# Editing a minibinder against a Chryseobacterium CARDB protein

The binder covered a patch of strands and loops on the CARDB protein from Chryseobacterium, where aromatic and aliphatic side chains lay among aspartates, lysines and an arginine. All structures here were computed predictions, and all outcomes came from scoring those modelled interfaces, not from measurement.

Target sequence: MKQALFIVLILHLFFVSGQKKCTLKLESTTSNLQSTGIVELSVTNAGNRKVKINKDFSPYRMQLVKITESSPNVGNKINYTADVDCFKDCIKSTVRLKPGQTFTYTIPVKETIQYTQLLNEHTYSFHLFFDLIDLTSEDCSVYGLKDDEIIYRKVNHE

Starting binder, 89 residues: GDEEIEKIVEEILEEFLDYLLDFIEDQIKKKGVNLKDEKDYLEMKRKIKKKLRQYFQQNYPDEDVDEEIQKEVLKRVIEKFEEYVKKIQ

Modelled complex:
């Protein structure tokens, strides 16, 4: 009786202390956006367990928001979302991220929904929104993204 | 046919919309969500889509609900959300 109670108590303590924790730190890098057209989105496993994240980040999941033209005004409303969403098997392939490990997506701005609505040779101010619905199938907390204003001139070169 | 699909869609929509309105009001009142802010608006749409995925997983875990039904429910859910946003502005 006493040994069984002690074993149950010990197992209970291990169960509580061994609970999985998923925490993902996200950071966007836009320092090369003007020259390369690329936004980098880095995902770091800030938790204490391995986590599977989506190997892909679809460019339509990044949106340009709060778009203003430095001069003159932009008249048309910009579409912010995809027409259809996924309901099953939404993550086609994964990468396993060990604690402290970082994976980086490269997201071409020209493949976003809003980009084709921008005028060539015009300068814009905008912010980035990242739709993270397909980042992972695990129940993870996410933090670290900043809401920085970005100045971008759309350049059309051959 | 199409009449049977429409009835199924409407039944699911009615069940989910009761939940949705409570969820939206909770986010605005308790979490301070401002649907006039473009990021808050888009984040709310993401949360609504995720709640709908969870609804289908919880209520139809062993069945393949027809993708046509799921797409139509999503379309109408987003339409109702957009109507709600226009109404409160």
């Amino acid at each position: 009786m006493k040994q069984a109670l002690f074993i149950v108590l010990i197992l209970h303590l291990f169960f509580v202390s061994g609970q999985k924790k998923c925490t993902l730190k996200l950071e966007s890098t836009t320092s090369n956006l003007q020259s390369t057209g690329i936004v980098e989105l880095s995902v770091t496993n800030a938790g204490n367990r391995k986590v599977k994240i989506n190997k892909d980040f679809s460019p339509y999941r990044m949106q340009l928001v709060k778009i203003t033209e430095s001069s003159p005004n932009v008249g048309n409303k910009i579409n912010y979302t995809a027409d259809v969403d996924c309901f099953k098997d939404c993550i086609k392939s994964t990468v396993r991220l060990k604690p402290g490990q970082t994976f980086t997506y490269t997201i071409p701005v020209k493949e976003t929904i809003q980009y084709t609505q921008l005028l060539n040779e015009h300068t814009y101010s905008f912010h980035l929104f990242f739709d993270l619905i397909d980042l992972t199938s695990e129940d993870c907390s996410v933090y670290g993204l900043k809401d920085d204003e970005i100045i971008y001139r759309k350049v059309n070169h051959e | 046919g199409d009449e049977e699909i429409e009835k199924i869609v409407e039944e699911i929509l009615e069940e989910f919309l009761d939940y949705l309105l409570d969820f939206i009001e909770d986010q605005i009142k308790k979490k301070g969500v401002n649907l006039k802010d473009e990021k808050d608006y888009l984040e709310m749409k993401r949360k609504i889509k995720k709640k709908l995925r969870q609804y289908f997983q919880q209520n139809y875990p062993d069945e393949d609900v027809d993708e046509e039904i799921q797409k139509e429910v999503l379309k109408r859910v987003i339409e109702k959300f957009e109507e709600y946003v226009k109404k409160i502005q």

The binder's second helix ran across this patch, from the target's Val65, Lys66 and Tyr80, past Phe129, to Asp131 and Ile133. Its far end joined helix 3 around the target's Phe87.

## D37I+E43V+K49L+R53Y

D37I+E43V+K49L+R53Y ranked far worse than the starting design. The binder's Asp37, in the loop before helix 2, had paired with target Lys66, while Glu43 on the helix grazed target Phe129. Further along, Lys49 and Arg53 had formed salt bridges with the target's Asp131 and Asp134, respectively. Arg53 also hydrogen-bonded to the backbone of target Cys86.

The variant could not be placed reliably on the target. Neutralizing those charges was a plausible cause, though no single edit could be blamed.

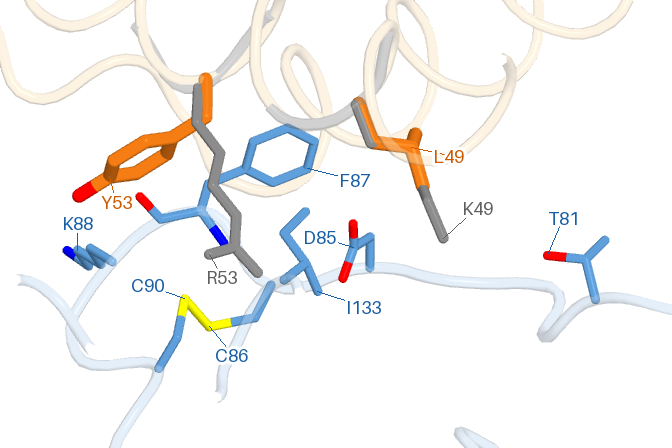
R53Y and K49L laid onto the earlier pose, with old side chains gray, new ones orange, and target residues including Cys86, Phe87 and Ile133 blue. In every panel, a dashed line is a polar contact in that particular model; a bond that most other predictions lack is treated as absent in the text.

## E43R

E43R alone also ranked far lower, leaving the start as the working design. Glu43 had only brushed the target's Phe129, yet with arginine there the prediction found no dependable pose. So marginal a contact did not explain the cost of this charge reversal.

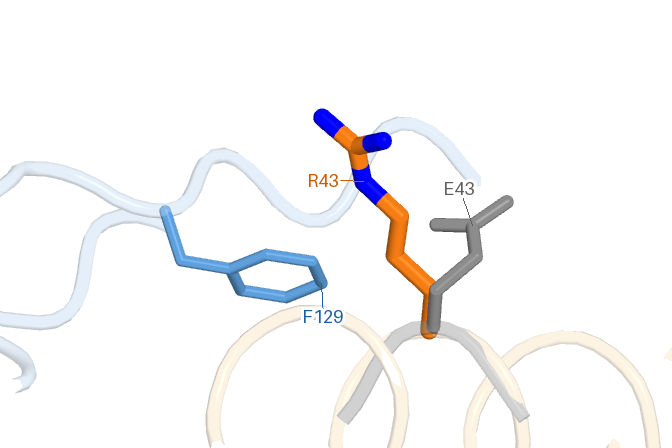
E43R superimposed on the earlier pose, beside target Phe129.

## R46V

R46V, in helix 2, was predicted to strengthen binding. Arg46 had lain against the target's Asp131, Leu132 and Ile133 without forming a salt bridge. Valine kept the contacts with Asp131 and Ile133 and exchanged Leu132 for Phe129. A compact nonpolar side chain probably suited the space between Phe129 and Ile133 better than a long, charged one. This became the working design.

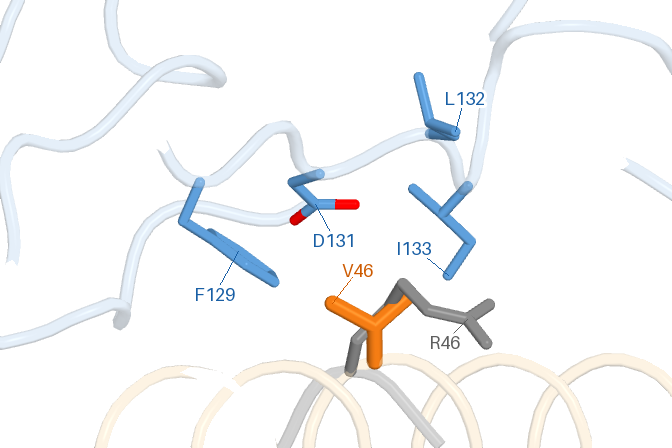
R46V with target Phe129, Asp131, Leu132 and Ile133.

## D37L+K49Y+Q70M+K71D

D37L+K49Y+Q70M+K71D ranked far below the working design and was dropped. It removed the charges that paired binder Asp37 with target Lys66 and binder Lys49 with target Asp131. On helix 3, it replaced Gln70 and Lys71, both of which had rested against target Phe87. No trustworthy pose emerged, so the new contacts were unknown, and the lost salt bridges were only a likely contributor.

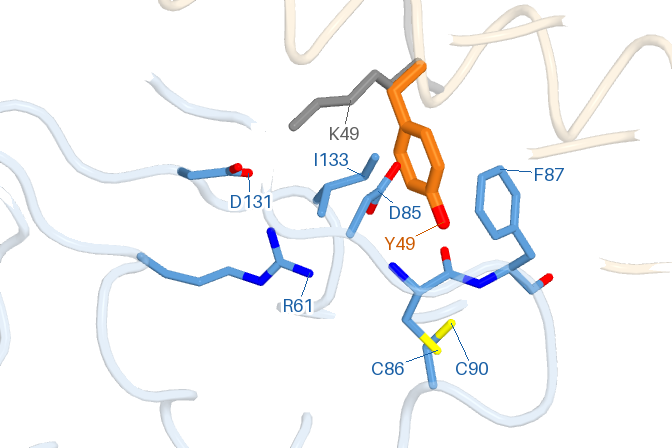
K49Y laid onto the earlier pose, near target Arg61, Asp85, Asp131 and Ile133.

## Y19K+K49R+Q70L+E79Q

With Y19K+K49R+Q70L+E79Q, the design was predicted to bind more tightly. Like the lysine before it, binder Arg49 paired with target Asp131, touched Ile133 and sat near the like-charged Arg61. It also reached target Asp85, as arginine's broad guanidinium group is well shaped to do. Binder Leu70 kept glutamine's contact with target Phe87 but offered the ring a fully nonpolar partner.

Positions 19 in helix 1 and 79 in helix 3 made no persistent target contact before or after. K49R and Q70L were thus the likelier contributors, although neither was tested alone. All four edits joined R46V in the working design.

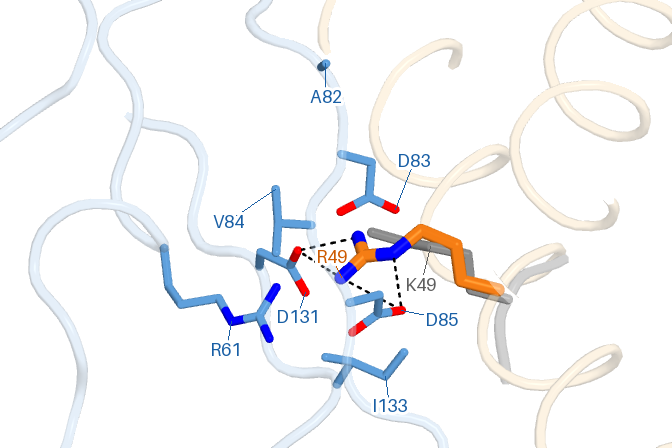
K49R among target Arg61, Asp85, Asp131 and Ile133.

## E38D+K39R+K45F+V46R

The helix 2 edits E38D+K39R+K45F+V46R ranked far worse and were discarded. Binder Asp38 preserved glutamate's contacts with target Val65 and the Lys66 backbone. Arg39 held on to the target's Asp147 and Leu128 backbone but lost lysine's packing against Val65 and Phe129. Phe45 found no lasting partner, where lysine had skimmed target Tyr80.

Restoring Arg46 gave up valine's contact with target Phe129. Thinner packing around that ring fitted the earlier R46V result, though the reversion's share of this loss was unknown.

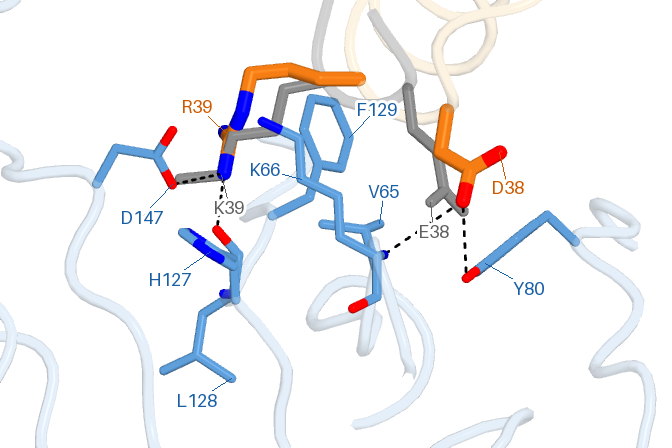
K39R and E38D with target Val65, Lys66, Leu128, Phe129 and Asp147.

## K31N

K31N left the ranking about the same and was not kept. Neither side chain at this helix 1 position engaged the target steadily. Elsewhere, binder Asp64 gained a salt bridge to target Lys88 and binder Lys39 slipped off target Val65, with no evident net effect.

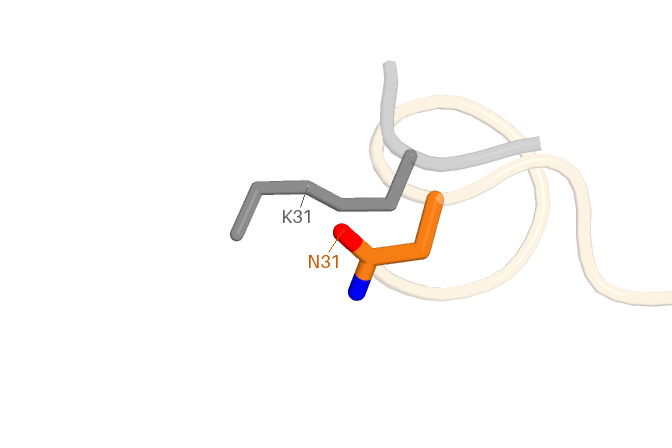
K31N, with no target residue near enough to draw.

## E38F+L42A+K45L+R49I

E38F+L42A+K45L+R49I, all in helix 2, ranked far lower. Glu38 had hydrogen-bonded to the target's Lys66 backbone, Leu42 had sat against its Tyr80 and Phe129, and Lys45 had just reached Tyr80. Arg49 had bridged the target's Asp85 and Asp131.

The variant had no reliable placement and was set aside. Nonpolar side chains could not reproduce those polar interactions, and alanine offered less packing surface than leucine, so several losses may have combined.

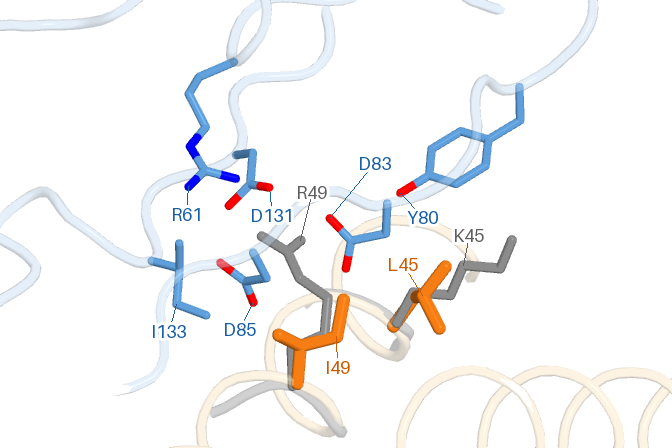
R49I and K45L overlaid on the earlier pose, with target Arg61, Tyr80, Asp85 and Asp131.

## E38D+L42A+K50L+E63V

E38D+L42A+K50L+E63V was predicted to weaken binding and was not adopted. Shortening binder Leu42 to alanine kept target Phe129 in reach but lost Tyr80. Binder Asp38 retained glutamate's contacts and added others, including a hydrogen bond to that tyrosine. Leu50 in helix 2 touched target Ile133 as lysine had, and the loop edit E63V removed a glancing contact with target Lys88.

The pose also shifted. Despite some new contacts, binder Lys39 lost its hydrogen bond to target Leu128, and binder Arg53 came away from target Cys90 and Ile133. Those losses may have outweighed the gains.

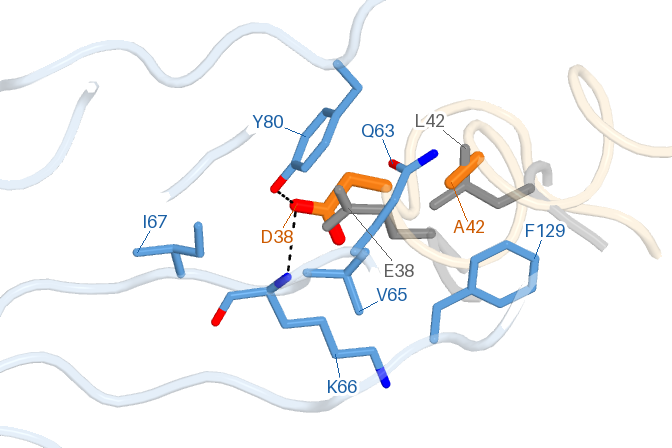
E38D and L42A with target Val65, Lys66, Tyr80 and Phe129.

## F81H

F81H ranked worse, so phenylalanine stayed. This helix 3 position had no consistent target contact with either residue, and a new contact between binder Lys71 and target Val84 did not explain the decline. The more polar histidine may have disturbed the binder's own packing.

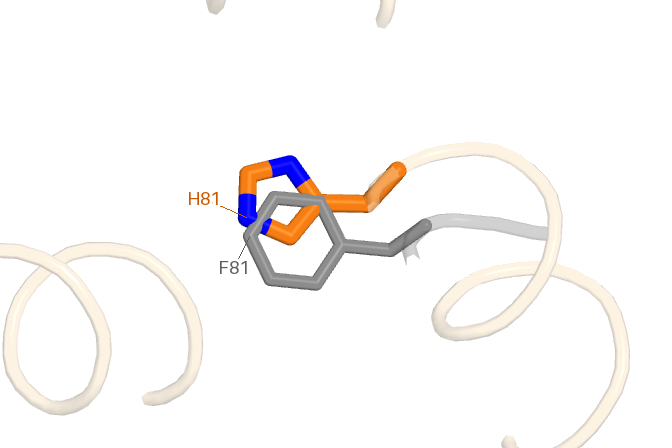
F81H, with no target residue close enough to show.

## G1M

G1M made no appreciable difference to the ranking and was left out. Neither glycine nor methionine at the binder's N-terminus made lasting contact with the target.

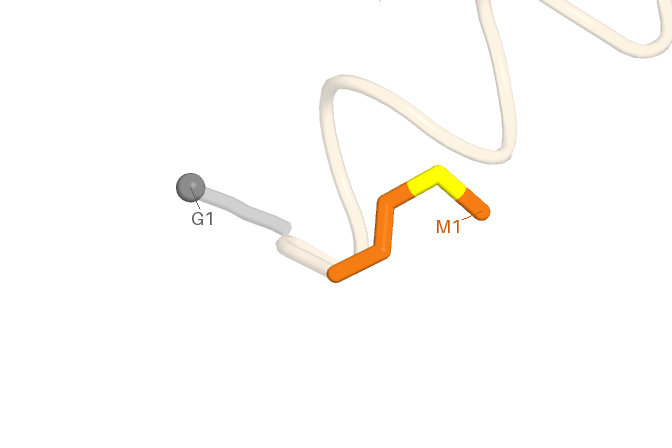
G1M with the old binder laid onto the new pose and no target residue within drawing range.

## L42R+R53N+F56Y+L70A

Much weaker binding was predicted for L42R+R53N+F56Y+L70A, and the working design stood. Binder Arg53 had paired with the target's Asp85 and Asp134, hydrogen-bonded to its Cys86 backbone, and lain along Phe87, Cys90 and Ile133. The short, neutral asparagine retained only Phe87.

Around that target ring, binder Tyr56 lost the contact phenylalanine had made from helix 2, and Leu52 also withdrew, although the smaller Ala70 still touched it and Lys71 moved in. Binder Arg42 traded target Tyr80 for Val65 while staying on Phe129. Dismantling the Arg53 network probably mattered, but its effect could not be separated from the altered packing.

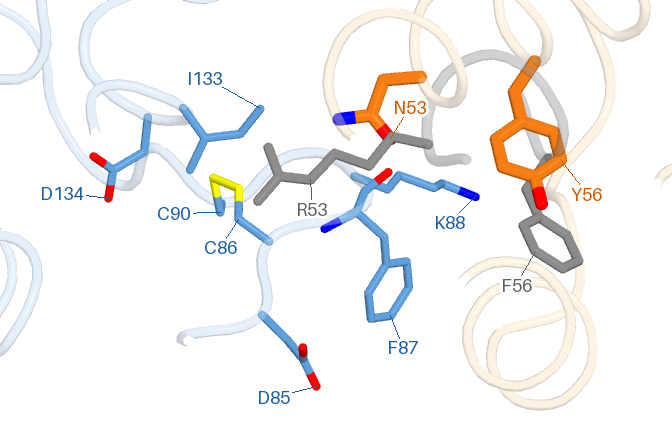
R53N and F56Y with target Asp85, Cys86, Phe87 and Asp134.

## K45W

K45W ranked about level with the working design and was not carried forward. Lysine had brushed target Tyr80 from helix 2, and tryptophan merely brushed target Ala82. Even with the salt bridge from binder Asp64 to target Lys88 reappearing, the larger side chain seemed to add little.

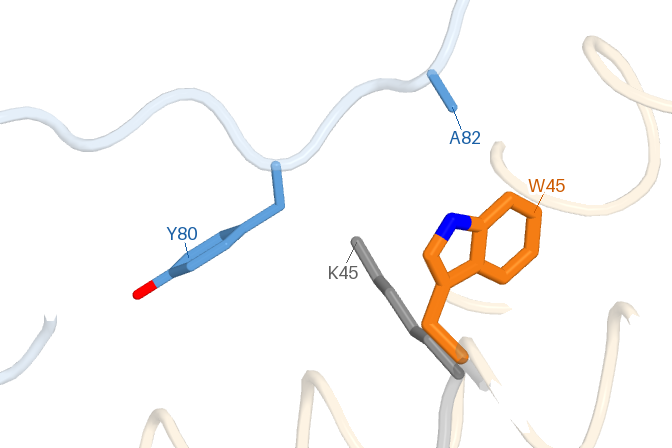
K45W beside target Tyr80 and Ala82.

## E43I

The E43I design was predicted to bind more weakly, and Glu43 was retained. Isoleucine settled against target Phe129, which glutamate had scarcely reached, while binder Lys39 lost contact with target Val65. Every design that replaced Glu43 ranked lower, suggesting that its negative charge helped, perhaps by balancing the many basic residues of helix 2. The target contacts alone did not establish why.

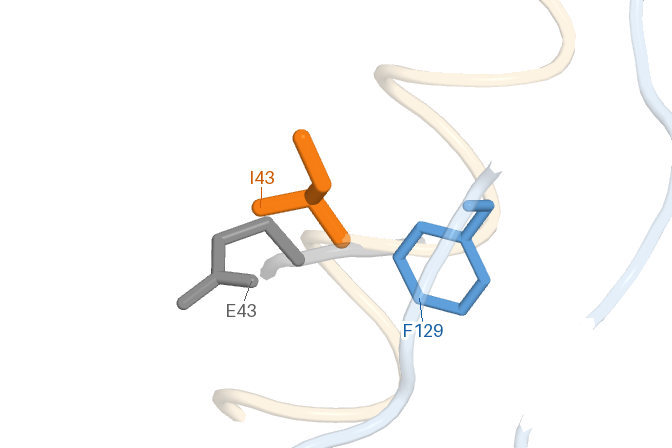
E43I next to target Phe129.

## K29E

K29E left the ranking essentially unchanged and was not kept. This charge reversal in helix 1 fell at a position with no stable target contact before or after.

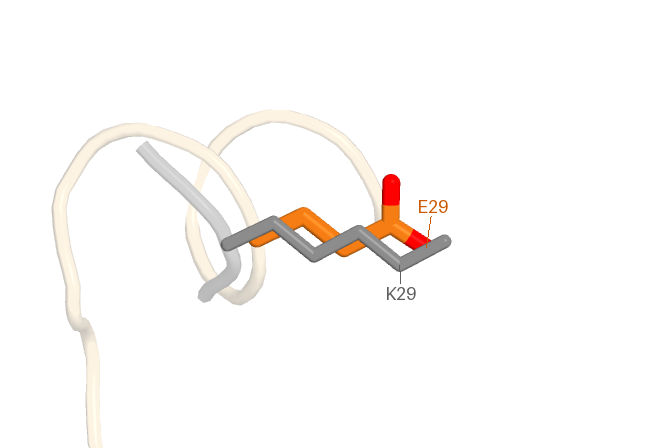
K29E, with no target residue close enough to appear.

## The final design and what the target wants

The best design carried Y19K+R46V+K49R+Q70L+E79Q. It ranked far higher than the start, and its interface was predicted with confidence.

Final sequence: GDEEIEKIVEEILEEFLDKLLDFIEDQIKKKGVNLKDEKDYLEMKVKIRKKLRQYFQQNYPDEDVDEEILKEVLKRVIQKFEEYVKKIQ

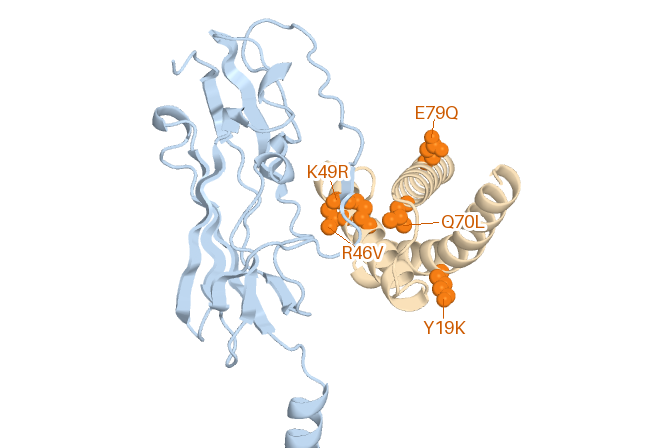
The whole final complex, with the target pale blue, the binder pale orange, and side chains that differ from the start as orange spheres.

The predictions favored nonpolar packing on the target's hydrophobic side chains. Binder Val46, the only improvement isolated by a single edit, met target Phe129 and Ile133, while binder Leu42 covered Tyr80 and Phe129. The binder's Leu52, Phe56, Leu70 and Leu74 surrounded target Phe87.

They also favored long, positive side chains at binder positions 49 and 53, where arginines engaged the target's Asp85, Asp131 and Asp134. At the other end, the binder's acidic Asp37 and Glu38 held target Lys66 by its side chain and backbone, and binder Lys39 reached target Asp147 and Leu128.

The predictions argued against arginine at binder position 46 and against replacing Glu43 or putting histidine at 81, even though the latter two positions made little or no target contact. Removing the charges at 37, 49 or 53, replacing Leu42, and thinning the packing around target Phe87 also looked unfavorable, though that evidence came only from combined edits.